The binder covered a mostly helical surface of a GIY-YIG domain-containing protein from an unclassified Thiomonas. On this surface, a small hydrophobic patch lay among polar and positively charged side chains, with strands and loops at its edges.

Target sequence: MHSMQIEATWSNPVYLRKCKPGGLIYELDLNELPTEPGVYVFCRTHGQKISPIYIGETLNLRSRIKSHLNSLPLMRAIENAATGKRLLIYCTVKAGSDAKAKKHVKVIEKALILHAQGEGHILFNKKGTKLPTDEISFTGNRTSEAIAPRSMFIKKALT

The starting design was a 90-residue minibinder: MDELEEEFMELLFLIQEGRSSRVRRRALRRLRRFARRYPREFLRKIRKYGEMFEKRRRLYLEAKENGEDPDISPEELELLEFVAEFARRN

Computed backbone of the complex, before any changes:
């Protein structure tokens, strides 16, 4: 009944390199990725801002990213995002078992998705569904901001 | 044609990256329906993206050879079989 304690460690960014036509769209050095459980974010840069495009979880970061690099629909979506360099950033999870790691990466992924949506980012995670989120905008003050952010998103018709 | 391309890519995405078997299975049924409705367009698409399908097959085979999880669902394996059979028949 007590709150779960999850510890995760962020990586440095790994930049995607655009490939020549006729092959994969993007590549990166897969040997830089661990084979550990984690949560990853494909991002783009714009000036000093970094925006998430796609967020996912896995028990093996290297194998999952290798699979994603070979997914034309996903890589095309990342290519078609707004201008900027593309990068991957990930976190690894400390857990005593695969069962705990599996739970922890799902919790982290959900939290990151909700946070990104609350910041106003449009994630490709929801591409191909017709259920956008509703946005709640608050006009408030210093006290109300301790309670809730100025923008919140709630899922339409999701169970 | 841009609409058919978008639908084709959406269905591939859901089969390849869908988070649950239910999502992937539904997308596979929709793709089979797409192939029945637009057989010539479907043939063009699977040939246009033949290299992608071959890379997905190779990813699976390499992972299995190395005793690793290929991270490719049963639904995607059915897709790969369907694509190969469709191209062979047409």
């Amino acid at each position: 009944m007590h709150s779960m304690q999850i510890e995760a460690t962020w990586s440095n960014p790994v930049y995607l390199r655009k490939c020549k036509p006729g092959g994969l769209i993007y590549e990166l050095d897969l040997n830089e990725l661990p084979t550990e459980p984690g949560v990853y974010v494909f991002c783009r840069t714009h000036g000093q801002k970094i925006s998430p495009i796609y967020i996912g979880e896995t028990l093996n970061l290297r194998s999952r990213i290798k699979s994603h690099l070979n997914s034309l629909p996903l890589m095309r979506a990342i290519e078609n995002a707004a201008t900027g360099k593309r990068l991957l950033i990930y976190c690894t999870v400390k857990a005593g078992s695969d069962a705990k790691a599996k739970k922890h990466v799902k919790v982290i992924e959900k939290a990151l998705i909700l946070h990104a949506q609350g910041e106003g980012h449009i994630l490709f995670n929801k591409k191909g569904t017709k259920l956008p989120t509703d946005e709640i905008s608050f006009t408030g003050n210093r006290t109300s901001e301790a309670i809730a952010p100025r923008s919140m998103f709630i899922k339409k018709a999701l169970t | 044609m841009d609409e058919l391309e978008e639908e084709f890519m959406e269905l591939l995405f859901l089969i390849q990256e869908g988070r649950s078997s239910r999502v992937r299975r539904r997308a596979l049924r929709r793709l089979r329906r797409f192939a029945r409705r637009y057989p010539r367009e479907f043939l063009r698409k699977i040939r246009k993206y033949g290299e992608m399908f071959e890379k997905r097959r190779r990813l699976y085979l390499e992972a299995k050879e190395n005793g690793e999880d290929p991270d490719i669902s049963p639904e995607e394996l059915e897709l790969l079989e369907f694509v190969a059979e469709f191209a062979r028949r047409n």

Its first helix lay across the target's L72, P73 and F124, its third helix ran past the target's L24, K66, S67 and N70, and a loop reached the target's R64. All structures and binding effects here are model predictions, and experiments might show something different. Each step was compared with the reference, meaning the best design up to that point, and every change refers to a binder residue.

Step 1 set Q16E+E51L against the starting design, and the advantage in predicted binding went to the variant. In the first helix, E16 kept the glutamine's hydrogen bond to the target's S71 and also settled against S71 and P73. In the third helix, E51 had only grazed the target's G22, whereas leucine rested on it, plausibly a better match for a residue with no side chain. Neither change could be credited alone, and both entered the reference.

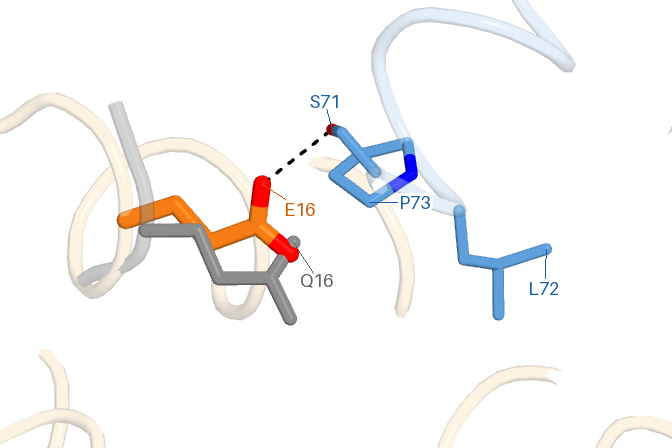
Q16E beside the target's S71, L72 and P73, with the old side chain in gray, the new one in orange and target residues in blue. The close-ups each come from a single predicted structure, whose polar contacts are dashed; the description keeps to bonds found in a majority of the models.

After M9L+L59F in step 2, the predicted affinity was about the same. Leucine at position 9, in the first helix, still met the target's L72 and R76 but lost the methionine's contact with P73. Phenylalanine at 59, in the third helix, lay along the target's K66 and S67 just as leucine had. These hydrophobic exchanges seemed to be tolerated, and the reference stayed.

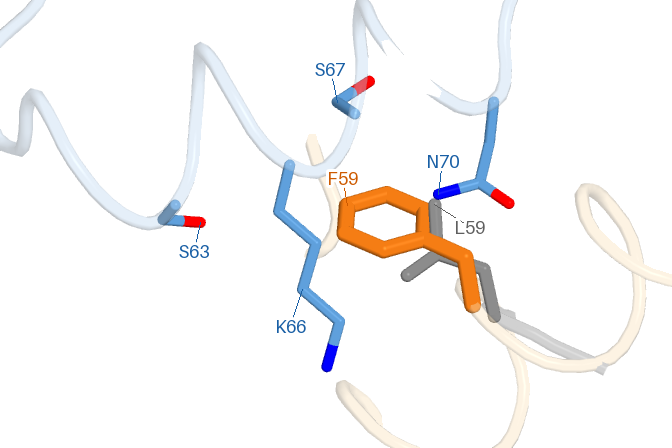
L59F with the target's S63, K66, S67 and N70.

Grafting K55W onto the reference in step 3 loosened its modelled grip. The lysine, in the third helix, had leaned on the target's L24, and tryptophan touched both L24 and G23. More contact thus brought no benefit, perhaps because a bulky side chain was hard to accommodate against this target loop. The change was dropped.

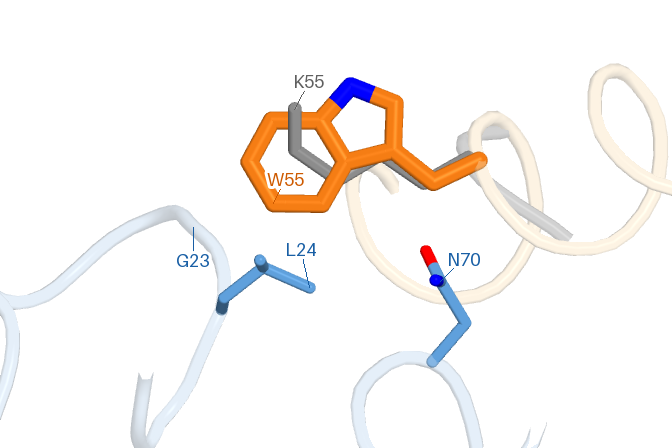
K55W with the target's G23, L24 and N70.

In step 4, R19I+E62K lost to the reference in predicted binding. R19, in the loop after the first helix, had formed a salt bridge with the target's E109, which isoleucine gave up to lie against T129 and K130. E62, in the third helix, had only brushed the target's K66, and lysine there found no lasting partner. The lost bridge or a new positive charge near K66 could each have been responsible.

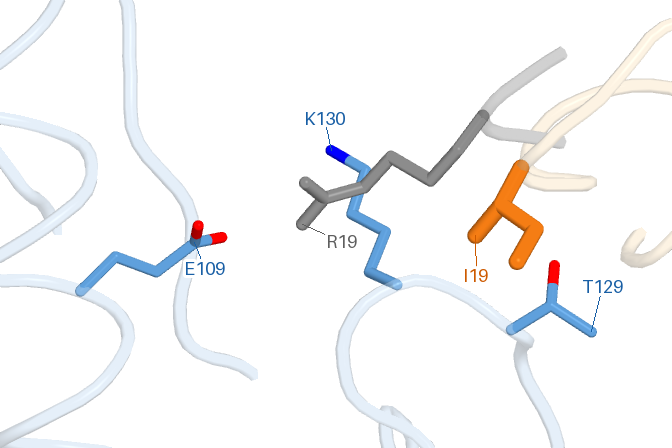
R19I with the target's E109, T129 and K130.

With M9I+F13L in step 5, the predicted affinity fell. Isoleucine preserved the methionine's contacts with the target's L72, P73 and R76. F13, in the first helix, had spanned the target's Y54, P73 and F124, while the smaller leucine reached G128 but no longer Y54. The aromatic ring may have filled this site better, although the branched isoleucine, less comfortable in a helix, could have shared the blame.

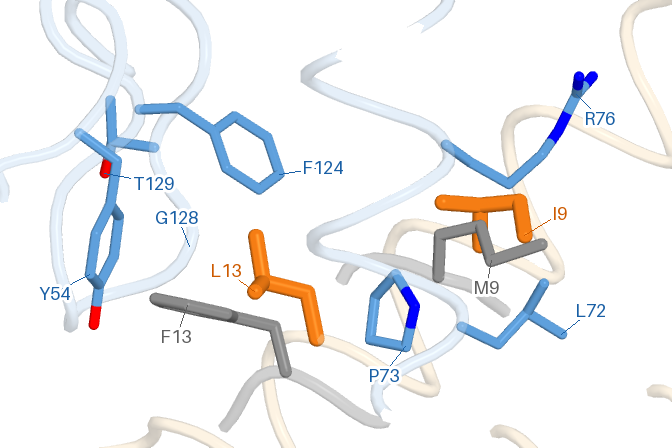
F13L and M9I with the target's Y54, L72, P73, R76 and F124.

Adding E5R+F13Q in step 6 also weakened the modelled hold. E5, early in the first helix, had formed a salt bridge with the target's R76, and arginine replaced that attraction with neighbouring positive charges. Glutamine at 13 still touched the target's P73 and F124 but lost Y54, and it brought a polar amide into hydrophobic surroundings. Either could have been costly, and neither was kept.

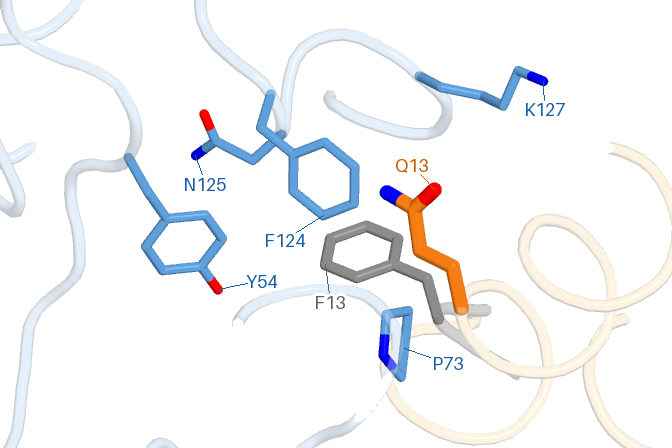
F13Q with the target's Y54, P73 and F124.

Step 7 compared K55G with the reference, and predicted binding favored the variant. Glycine gave up the lysine's contact with the target's L24 and only skimmed N70. The binder's M52 now reached the target's I25 and M75, though it had also done so in steps 5 and 6, so that alone did not explain the gain. Given the tryptophan result, a reasonable inference was that the helix sat better with little bulk here. K55G was carried forward.

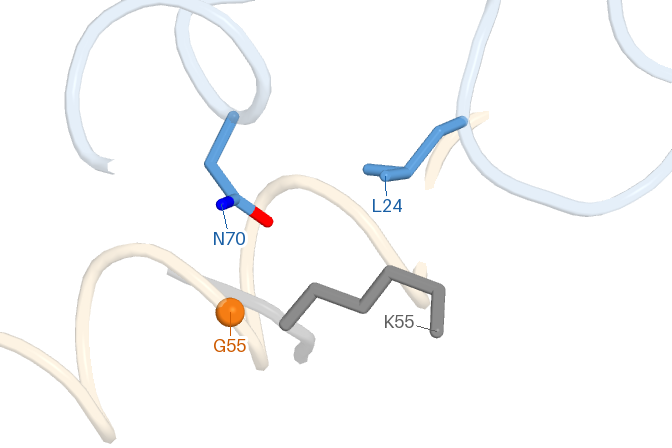
K55G with the target's L24 and N70.

After E17S in step 8, the computed affinity was essentially unchanged. In the current reference, this first-helix glutamate lay against the target's Y54 and hydrogen-bonded to it, whereas the short serine hardly reached it. The bond apparently contributed little overall, as can happen when water competes for the same polar groups. The reference kept E17.

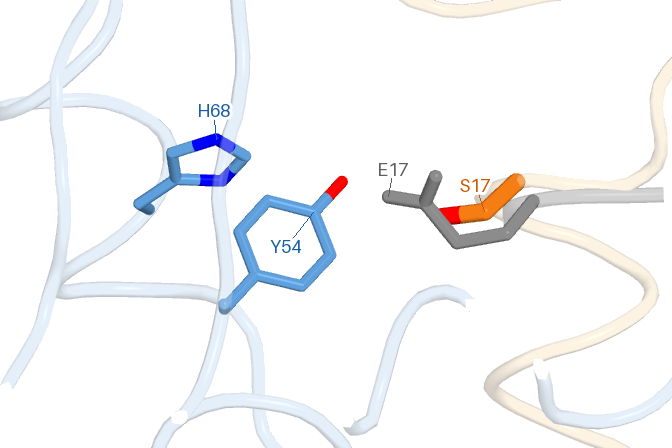
E17S with the target's Y54 and H68.

Introducing L12R+E17M in step 9 greatly loosened the predicted grip. Arginine at 12, in the first helix, touched the target's L72 and P73 as leucine had, but put a charge on that hydrophobic patch. Methionine at 17 exchanged the bond to the target's Y54 for contacts with P73, F124 and K126. Since serine had shown the bond to be dispensable, suspicion fell on the arginine or on the methionine's new placement.

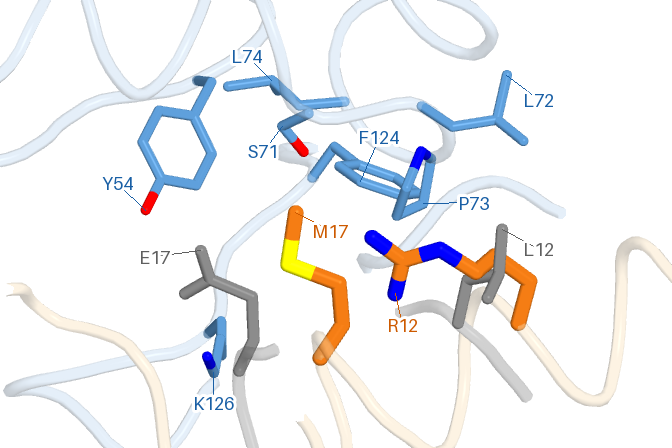
E17M and L12R with the target's Y54, L72, P73, F124 and K126.

In step 10, M9L+D71Y beat the reference in predicted binding. Leucine matched the methionine's contacts with the target's L72 and R76. In the loop after the third helix, D71 had formed a salt bridge with the target's R64, whereas tyrosine spread over S63, R64 and S67 and hydrogen-bonded to S63. The binder's E17 meanwhile paired with R64. A broad ring with a polar tip plausibly suited this polar helix face, but its effect was not isolated. Both changes joined the reference.

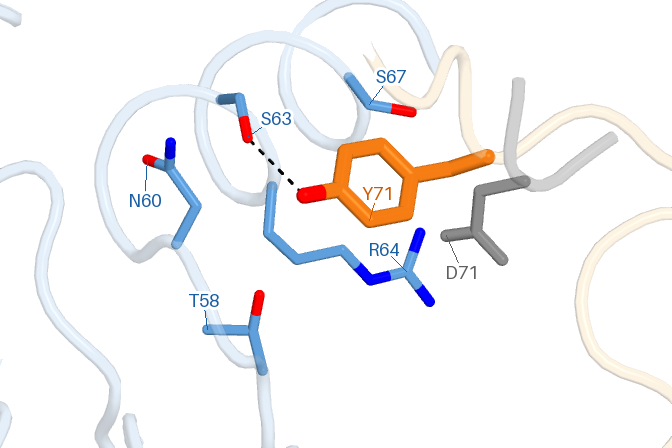
D71Y with the target's S63, R64 and S67.

With L9R+L59F in step 11, the predicted affinity dropped sharply. Arginine at 9 lost the leucine's contact with the target's L72 and lay against the like-charged R76, while the bridge from the binder's E5 to R76 disappeared. Phenylalanine at 59 kept the target's S67 but shifted from K66 to S63. Because L59F had been part of a tie in step 2, charge repulsion at position 9 was the likelier cause.

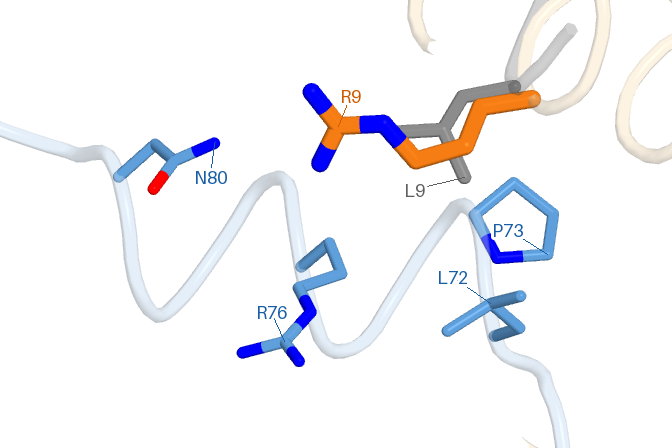
L9R with the target's L72, P73, R76 and N80.

Grafting E10M onto the reference in step 12 left its modelled grip much as it was. Both glutamate and methionine at this first-helix position rested on G128, in a target loop. That contact seemed indifferent to charge, and the change was not adopted.

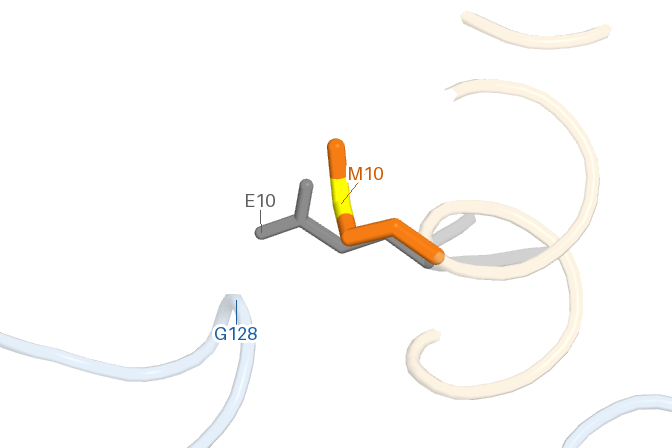
E10M with the target's G128.

Step 13 matched G55R+Y71D against the reference, which kept the advantage in predicted binding. Where glycine had only skimmed the target's N70, arginine leaned on L24, as lysine and tryptophan once had. Aspartate at 71 surrendered the tyrosine's broad contact for a salt bridge with the target's R64 and a hydrogen bond to S67. The loss fitted a preference for little bulk at 55, though the two effects could not be separated.

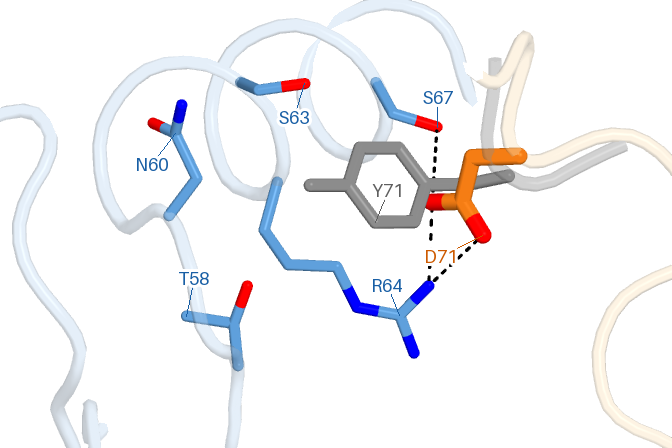
Y71D with the target's S63, R64 and S67.

After L9R+E17S in step 14, the predicted affinity was far lower. L9 had touched the target's L72 and R76, and E17 had bonded to Y54 and R64, but the variant could not be placed reliably enough to read its contacts. E17S had been neutral on an earlier reference, whereas L9R had now figured in another large loss, so the arginine was again the main suspect.

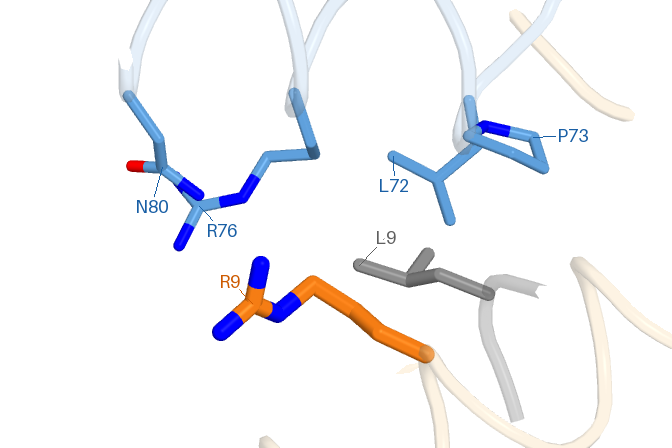
L9R with the target's L72, P73, R76 and N80.

Adding L59F alone in step 15 made no clear difference to the modelled hold. The ring kept the leucine's contacts with the target's K66 and S67 and extended to N70, and the backbone of the binder's P70 gained a hydrogen bond to S67. These additions did not earn it a place in the reference, but the tie strengthened the case against L9R in step 11.

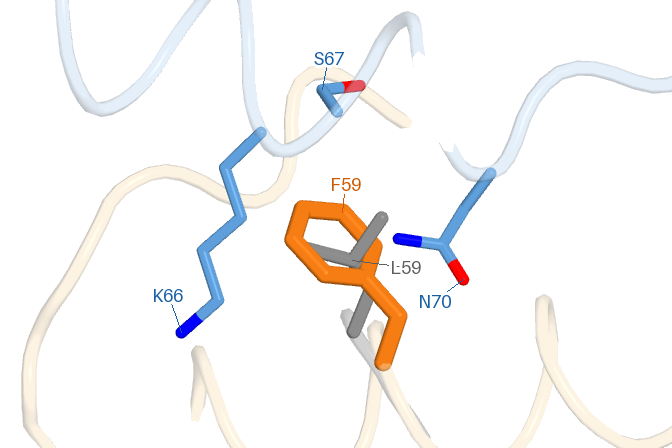
L59F with the target's K66, S67 and N70.

In step 16, Y49H+Y71D tied with the reference in predicted binding. Y49, in the third helix, had touched the target's L72 and R76 and hydrogen-bonded to R76, while histidine retained only L72. Aspartate at 71 again traded the tyrosine's contacts for a salt bridge with the target's R64. Unless the changes offset each other, neither tyrosine was essential, which pointed toward G55R in step 13 and left the source of the gain in step 10 uncertain.

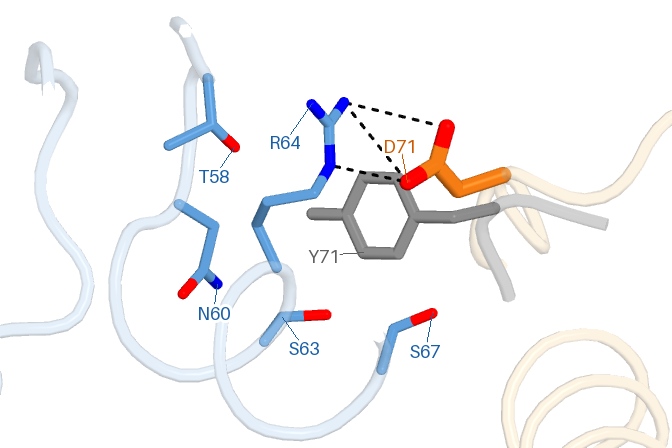
Y71D with the target's S63, R64 and S67.

The best design was therefore the reference from step 10, carrying M9L+Q16E+E51L+K55G+D71Y. It was predicted to bind far better than the starting design, with a confidently modelled interface.

Final sequence: MDELEEEFLELLFLIEEGRSSRVRRRALRRLRRFARRYPREFLRKIRKYGLMFEGRRRLYLEAKENGEDPYISPEELELLEFVAEFARRN

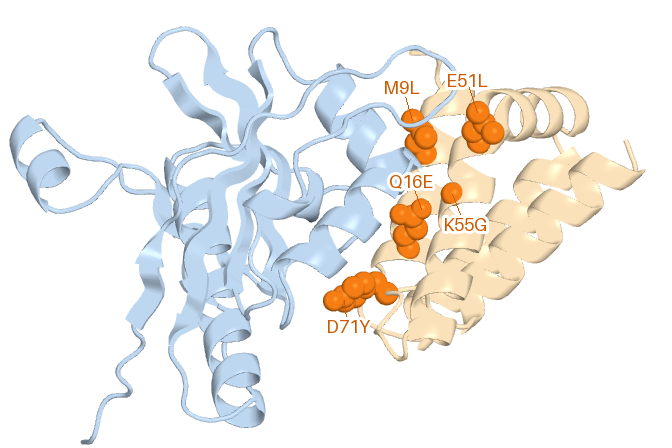
The final complex, with the target in pale blue, the binder in pale orange and side chains that differ from the start as orange spheres.

The predictions favored a hydrophobic centre on the binder's first helix: leucine or methionine at 9 and leucine at 12 over the target's L72 and P73, and phenylalanine at 13 against Y54, P73 and F124. The binder's Y49, M52 and F53 enclosed the target's L72 from the third helix. Around this centre, the favored design paired E5 with the target's R76, R19 with E109 and E62 with K66, while E16 and R56 hydrogen-bonded to the target's S71 and S67. Beside the target's G22 to L24 loop, it had leucine at 51 and glycine at 55, the only change that improved predicted binding on its own.

There was more latitude at binder positions 10 and 59, at 17 for serine, and apparently at 49 and 71. Above all, the predictions argued against arginine at 9, next to the target's R76, and against large side chains at 55. More tentatively, since these came only in paired changes, they disfavored positive charge at 5, 12 or 62, and giving up either the ring at 13 or the salt bridge from 19.